Biochemist: The target is an HTH lysR-type domain-containing protein from Pseudomonadota: MKPPKLRLKLTFDSGLTVGPGKADLLQGIAAEGSISAAGRRMKMSYKRAWMLVEEMNAVFEAPLVESSRGGASGGGARLTATGEAVLAHYRRLEAITLEQGASEIAGITQLLKPQAD

The starting nanobody, numbered sequentially along its chain, is: QVQLQESGGGLVQAGGSLRLSCAASGRISSIFYMGWYRQAPGKERELVATIYSLDNAEYADSVRGRFTIARDNAKNTVYLQMNSLNPEDTAVYYCNALIAGSGGYPAKQYWGQGTQVTVSS

In silico complex, binder last:
């Protein structure tokens, strides 16, 4: 049996959420240099990926993603200093939860029905 | 498998300087950050400095202006330059890194064994 995936979502009073989808998108932008390429990697339309970026950029004190001049298809993009920090904090929260919450995850797993062969 | 190895600790008089190094070795994919924590006897471990990219770093208020963190990506190494040391900086200093897993999930934290810094008055 594969271990369960942790899907944490932060919900702020503003209505902003930060969950695995937005974190994966930020990480994809950092890796690919493009919102379009990050979206394709996630099987997410460019419009949806761009909308999520716009949502995040609108609510933090500084934008998380900025355009790079002269980008190819889908435009060039990179994480700002704030974007790097948000992604790193989110990934650390995941790591802390998996490390320190392993016994709780195991407790839930033990109550599952056995999987059939 | 990743290992972090610190070096550069020691004894120094107040007002002096030390430079800590931490090298990451093993299978290293993407590093989200490297940084330094410290723990004085009887106290909880506290963040000192974190570096996300070459020019994106954060510092605890107690060390801002005195300590500088720098990263050499070619060597997977982080440095902490500690200037104007005072006795309150005495602690074991731990290197920390958050590194992507080989499928990209989950990221894992790694810790060094620690290096003692002692500042005499």
């Amino acid at each position: 049996m594969k271990p369960p995936k942790l899907r944490l979502k932060l919900t702020f009073d503003s209505g902003l959420t930060v969950g695995p989808g937005k974190a994966d998108l930020l990480q994809g932008i950092a890796a690919e240099g493009s919102i379009s390429a990050a979206g394709r990697r996630m099987k997410m339309s460019y419009k949806r990926a761009w909308m999520l970026v716009e949502e995040m950029n609108a609510v933090f004190e500084a934008p998380l993603v900025e355009s790079s001049r002269g980008g190819a298809s889908g435009g060039g993009a990179r994480l700002t200093a704030t974007g790097e920090a948000v992604l790193a904090h989110y990934r650390r929260l995941e790591a802390i939860t998996l490390e320190q919450g392993a016994s709780e995850i195991a407790g839930i797993t033990q109550l599952l029905k056995p999987q059939a062969d | 498998q990743v290992q972090l190895q610190e070096s550069g600790g020691g004894l120094v008089q107040a007002g002096g300087s030390l430079r800590l190094s931490c090298a990451a070795s093993g299978r290293i994919s993407s590093i989200f950050y490297m940084g330094w924590y410290r723990q004085a006897p009887g106290k909880e471990r506290e963040l000192v400095a974190t570096i996300y990219s070459l020019d994106n770093a954060e510092y605890a208020d107690s060390v801002r202006g005195r300590f500088t963190i720098a990263r050499d990506n070619a060597k997977n190494t982080v440095y902490l330059q500690m200037n104007s040391l005072n006795p309150e900086d005495t602690a074991v200093y731990y290197c920390n890194a958050l590194i992507a897993g080989s499928g990209g999930y989950p990221a894992k934290q790694y810790w060094g064994q620690g290096t003692q810094v002692t500042v005499s008055s």

Structural biologist: All structures and effects here are computed predictions, and none comes from measurement.

Biochemist: Does Q109->E, in the binder's CDR3, make association with the target less stable?

Structural biologist: Yes, predicted association becomes far less stable. Q109 hydrogen-bonds to the target's R92, and with glutamate the binder has no reliable placement. One might expect a salt bridge to the arginine, but the target's nearby E99 could make a negative charge unwelcome.

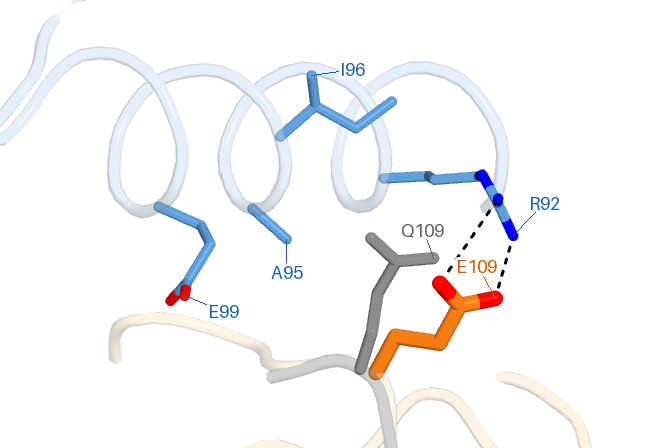
Q109->E near target R92, A95, I96 and E99, with the old side chain gray, the new one orange and target residues blue. Each close-up shows one of several predicted models, with close polar atoms joined by dashes; the text follows the consensus of the predictions, so the two can differ.

Biochemist: Is the Y52->N candidate, altered in CDR2, a poorer binder than the working design?

Structural biologist: Yes, a much poorer one in the prediction. The tyrosine lies against the target's A85 and A88, and without it no convincing complex emerges. Alanines leave a shallow, nonpolar patch on a helix, which a broad ring probably covers better than a short amide.

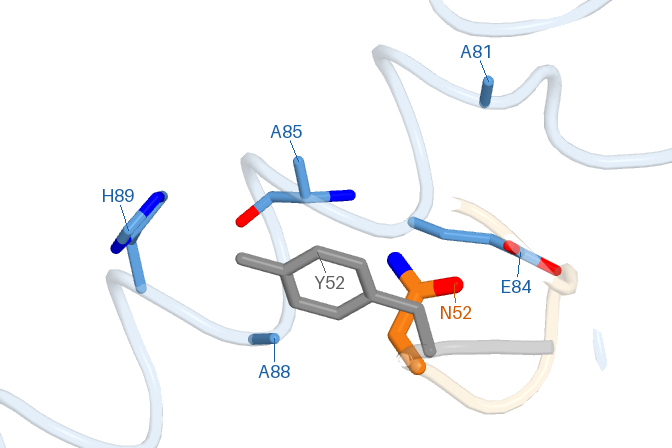
Y52->N laid onto the earlier design's pose, with target A81, E84, A85, A88 and H89.

Biochemist: If the binder's CDR3 took L98->Q, would binding suffer?

Structural biologist: Yes, predicted binding would suffer badly. This leucine rests on the target's R91 and R92, while the glutamine variant has no dependable pose. Arginine carries a hydrocarbon stem below its charged tip, and leucine plausibly suits those stems better than a polar group does.

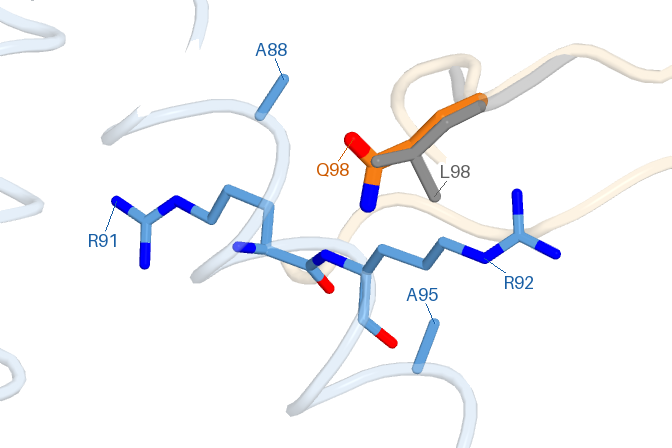
L98->Q overlaid on the earlier design's pose, with target A88, R91, R92 and A95.

Biochemist: Does A100->Q, also in CDR3, compromise binding relative to the working design?

Structural biologist: No, it is a predicted improvement. The alanine has no lasting contact, whereas glutamine reaches the target's Q27 and hydrogen-bonds to it. That pairing of amides seems to outweigh two losses: binder Y52 leaves target A85, and binder N96 gives up its hydrogen bond to target R92. The working design now carries Q100.

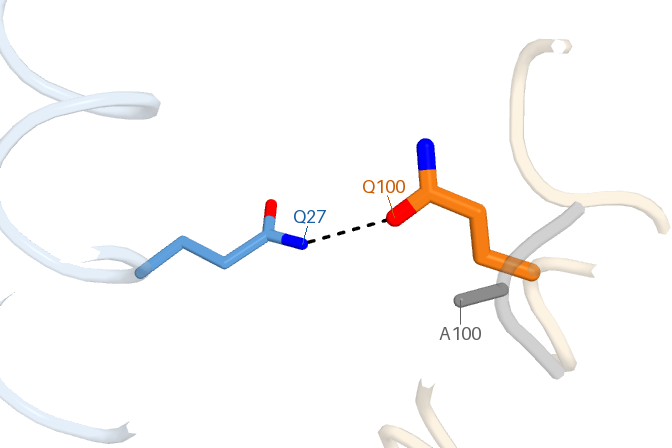
A100->Q with the target's Q27.

Biochemist: Does the binder mutation L98->A make association less stable?

Structural biologist: Yes, computed stability drops sharply, and no trustworthy pose remains. Alanine is nonpolar but probably too short to replace leucine against the target's R91 and R92. Taken with the glutamine result, this suggests the position needs both bulk and hydrophobic character.

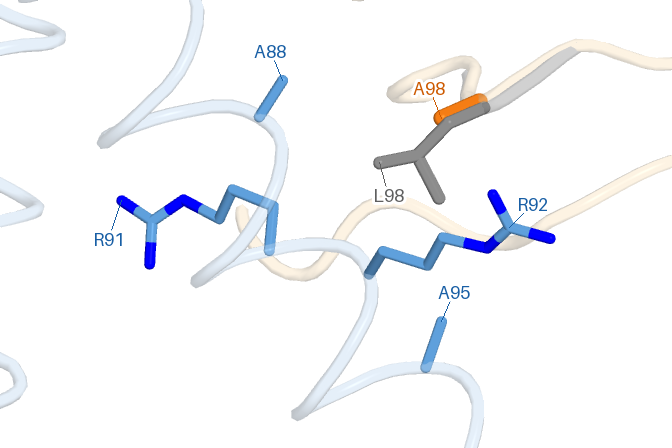
L98->A superimposed on the earlier design's pose, with target A88, R91, R92 and A95.

Biochemist: Is the Q109->N candidate a poorer binder than the working design?

Structural biologist: Yes, it is predicted to be poorer. Glutamine both hydrogen-bonds to the target's R92 and packs against it, but asparagine only grazes it. The amide is the same, one methylene closer to the backbone, so reach appears to matter here as well as charge. Q109 stays.

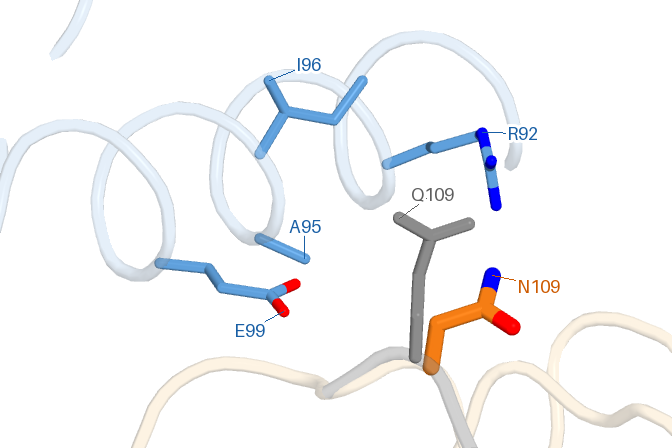
Q109->N beside target R92, A95, I96 and E99.

Biochemist: If F32->G were made in CDR1, would binding suffer?

Structural biologist: Yes, modelled binding would suffer greatly. The phenylalanine nestles against the target's Q27, L87 and R91, and the glycine variant cannot be placed with confidence. Removing the ring likely empties that space and may also loosen the loop.

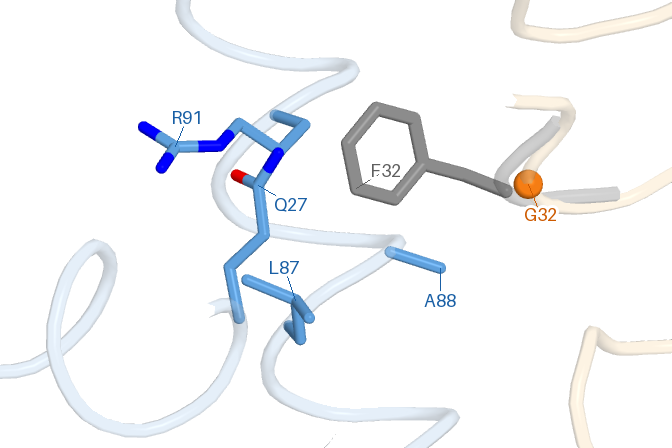
F32->G set onto the earlier design's pose, with target Q27, L87, A88 and R91.

Biochemist: Does N56->V, in CDR2, compromise binding?

Structural biologist: Yes, severely, according to the prediction. The asparagine sits against the target's A81 and hydrogen-bonds to both that residue's backbone and E84. With valine, the complex has no well-defined arrangement. Its side chain cannot form hydrogen bonds, which probably leaves those polar groups unsatisfied.

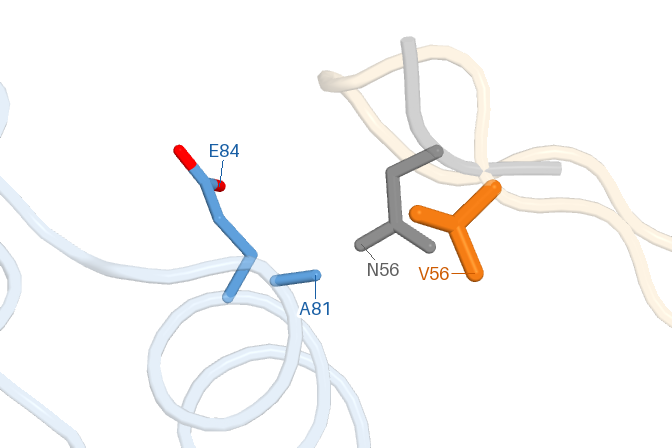
N56->V near target A81 and E84.

Biochemist: Does P106->Y, in CDR3, make association less stable?

Structural biologist: No, predicted association becomes more stable. Proline touches only the target's L98. Tyrosine keeps that contact, spreads onto the target's L6 and E94, and hydrogen-bonds to the L6 backbone. A large ring with a polar tip seems well suited to bridging this helix and loop. Y106 joins Q100 in the working design.

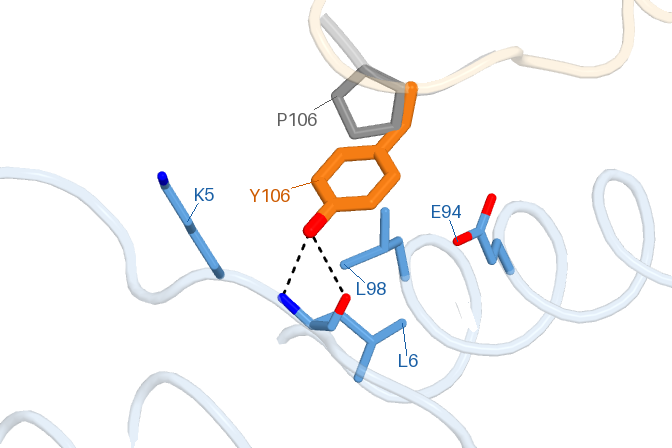
P106->Y among the target's K5, L6, E94 and L98.

Biochemist: Is the N56->S candidate a poorer binder than the working design?

Structural biologist: Yes, a poorer binder in the model. Serine keeps a hydrogen bond to the target's E84 but loses both the packing and the backbone bond at A81. Binder Y52 and the backbones of S53 and L54 gain contacts with E84, evidently without making up the difference. Serine's polarity may explain why it holds a pose where valine does not, but N56 stays.

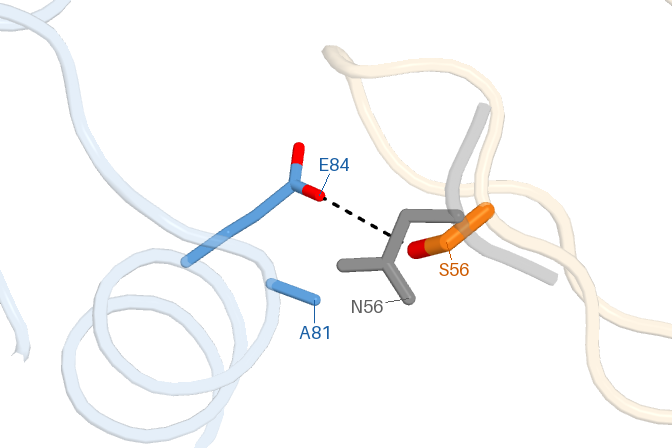
N56->S next to target A81 and E84.

Biochemist: If the binder took Y52->E, would binding suffer?

Structural biologist: Yes, a heavy loss is predicted, with no credible pose. The ring that covers the target's A85 and A88 gives way to a carboxylate. Alanines offer a charge no partner, and the target's neighboring E84 may repel it.

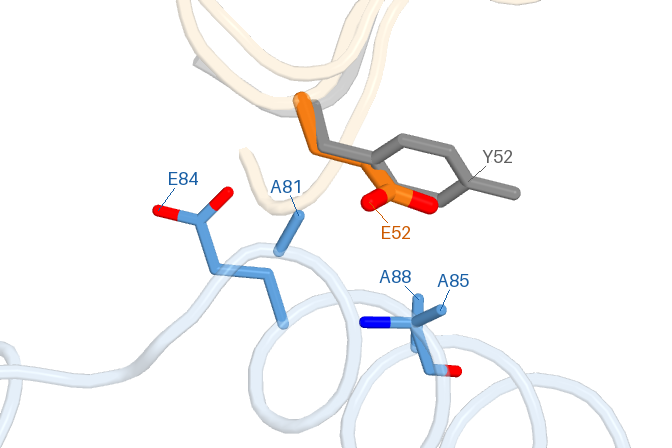
Y52->E laid over the earlier design's pose, with target A81, E84, A85 and A88.

Biochemist: Does S30->F/L54->G, spanning CDR1 and CDR2, compromise binding?

Structural biologist: No, the pair is a predicted improvement. S30 hardly reaches the target's Q27, while phenylalanine packs against Q27, A30 and L87. L54 has no persistent contact, while glycine's backbone hydrogen-bonds to the target's E84. Binder Y52 also settles against E84, although S53 loses its bond to that glutamate and N56 its bond to the target's A81 backbone.

The ring may add nonpolar burial and the glycine may let the loop adjust, but neither can be credited separately. Both enter the working design.

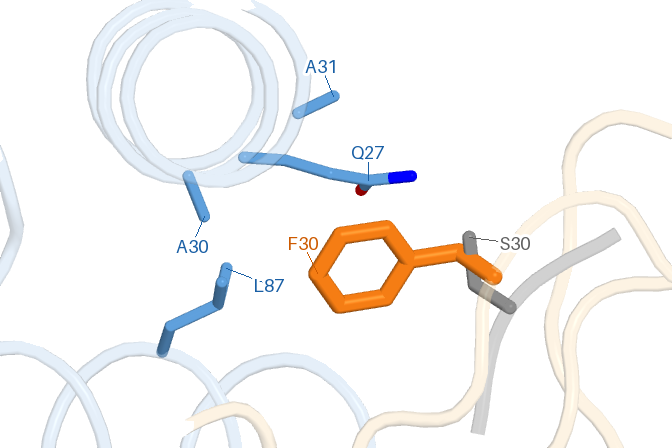
S30->F with target Q27, A30, A31 and L87.

Biochemist: Does A107->Y, in CDR3, make association less stable?

Structural biologist: Yes, far less stable in the prediction. Alanine just brushes the target's A95, while tyrosine hydrogen-bonds to target R91 and packs against R91 and E94. Binder Y106 also picks up target P3. However, binder Y105 loses its hold on target D24, and binder Y52 comes off target A85. The bulky ring may displace its neighbors, though these contacts do not fully explain so large a drop. A107 stays.

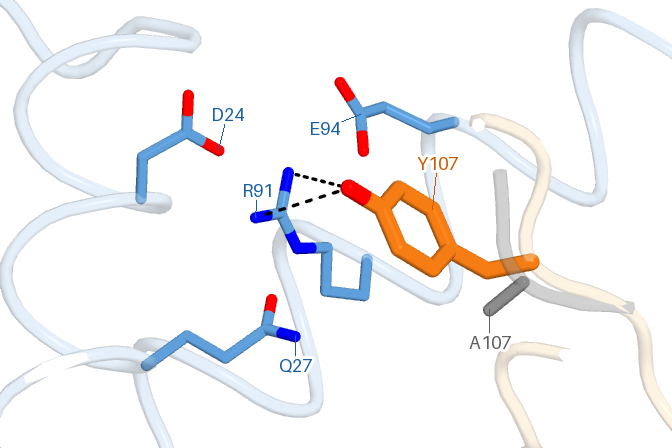
A107->Y near target D24, Q27, R91 and E94.

Biochemist: Is the D55->G candidate, changed in CDR2, a poorer binder?

Structural biologist: No, it is predicted to be about equivalent. Both aspartate and glycine make only glancing contact with the target's E84, so this side chain probably contributes little. Elsewhere, binder Y33 gains packing on target A88 as binder F30 loses it on target L87. The working design keeps D55.

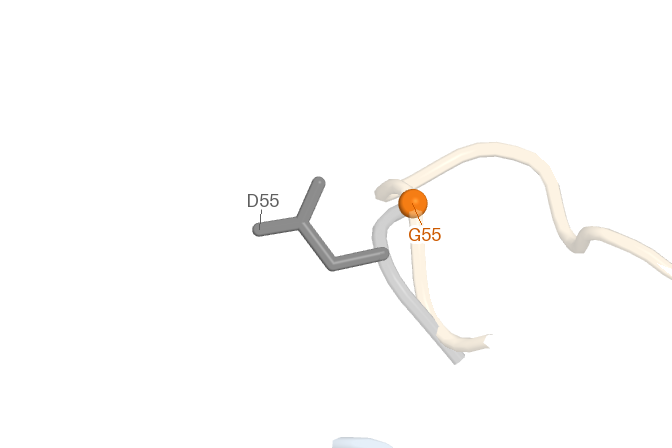
D55->G, with no target residue close enough to be drawn.

Biochemist: If Y52->K were made, would binding suffer?

Structural biologist: Yes, predicted binding would suffer greatly. Tyrosine now lies across the target's E84, A85 and A88, and lysine yields no reliable complex even though it could in principle pair with E84. A neutral amide and both charges all fare badly here, which points to the ring's broad packing surface as the important feature.

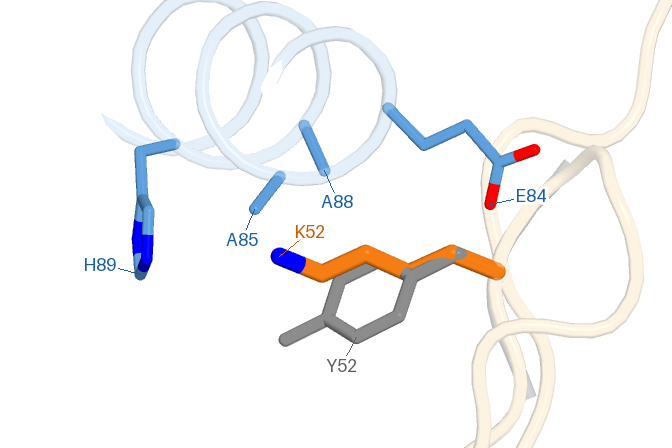
Y52->K placed onto the earlier design's pose, with target E84, A85, A88 and H89.

Biochemist: Does Y105->E, in CDR3, compromise binding relative to the working design?

Structural biologist: No, it roughly matches it in the prediction. By now Y105 packs against the target's D24 and hydrogen-bonds to D24 and R91, while glutamate makes no stable contact. The contacts do not explain the tie, though exposed hydrogen bonds often add little because water can replace them. Y105 is retained.

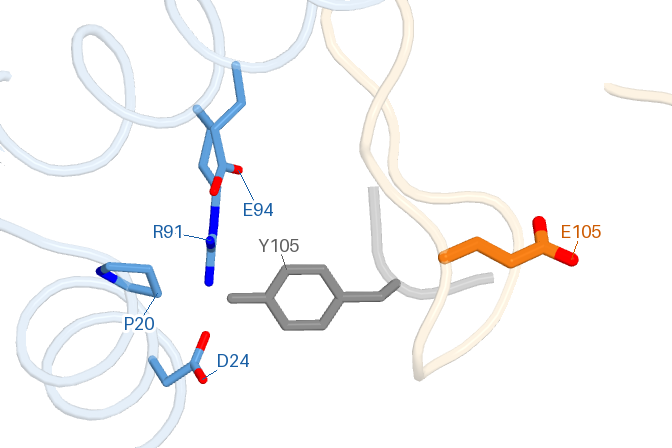
Y105->E near target P20, D24, R91 and E94.

Biochemist: Does F32->W make association less stable?

Structural biologist: Yes, much less stable as modelled. Phenylalanine fits against the target's Q27, L87 and R91, but tryptophan leaves the binder without a convincing pose. Since glycine also fares badly, the site appears to be selective for size, needing a ring but lacking room for a larger one.

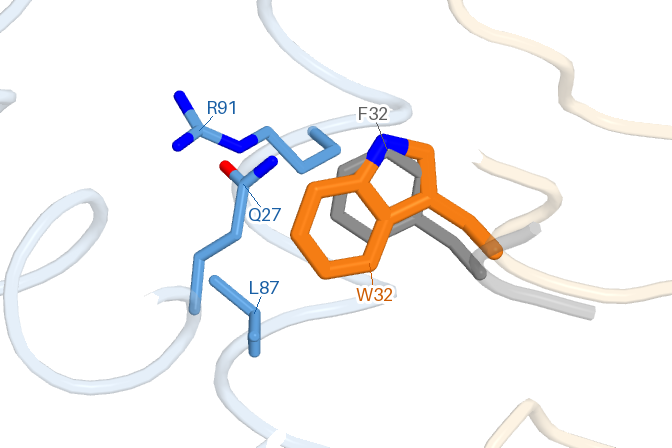
F32->W with target Q27, L87 and R91.

Biochemist: Which design comes out best overall?

Structural biologist: The one carrying S30->F/L54->G/A100->Q/P106->Y. It is predicted to bind far better than the starting nanobody, and its interface is modelled with confidence.

Its sequence is: QVQLQESGGGLVQAGGSLRLSCAASGRISFIFYMGWYRQAPGKERELVATIYSGDNAEYADSVRGRFTIARDNAKNTVYLQMNSLNPEDTAVYYCNALIQGSGGYYAKQYWGQGTQVTVSS

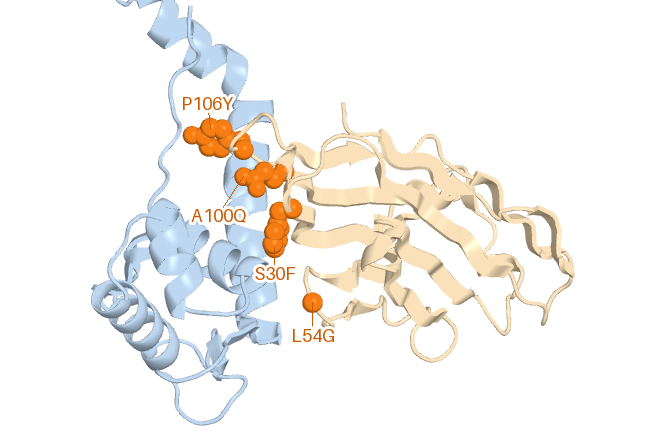
The whole final complex, with the target pale blue, the binder pale orange and side chains that differ from the start as orange spheres.

Biochemist: What does this target want from a binder?

Structural biologist: The predictions favor closely fitted nonpolar side chains along the target's helix from A81 to R92. That means phenylalanine at binder position 32 against Q27, L87 and R91, tyrosine at 52 over E84, A85 and A88, and leucine at 98 against R91 and R92. Binder Y33 also rests on R92.

Around that core, they favor neutral amides with enough reach: asparagine at 56 by the target's A81 and E84, and glutamine at 100 for its Q27. Glutamine is also preferred at 109, although its bond to target R92 is not a steady feature of the final model. At the edges, they favor tyrosine at 106, bridging the target's L6, E94 and L98, and the combination of phenylalanine at 30 with glycine at 54. Binder positions 55 and 105 each tolerate the one replacement tried.

The predictions argue against shrinking or enlarging binder F32, trading Y52 or L98 for smaller or more polar residues, putting valine or serine at 56, and crowding position 107 with a ring. They also give no reward for glutamate at 109 or lysine at 52, despite the opposite charges nearby on the target.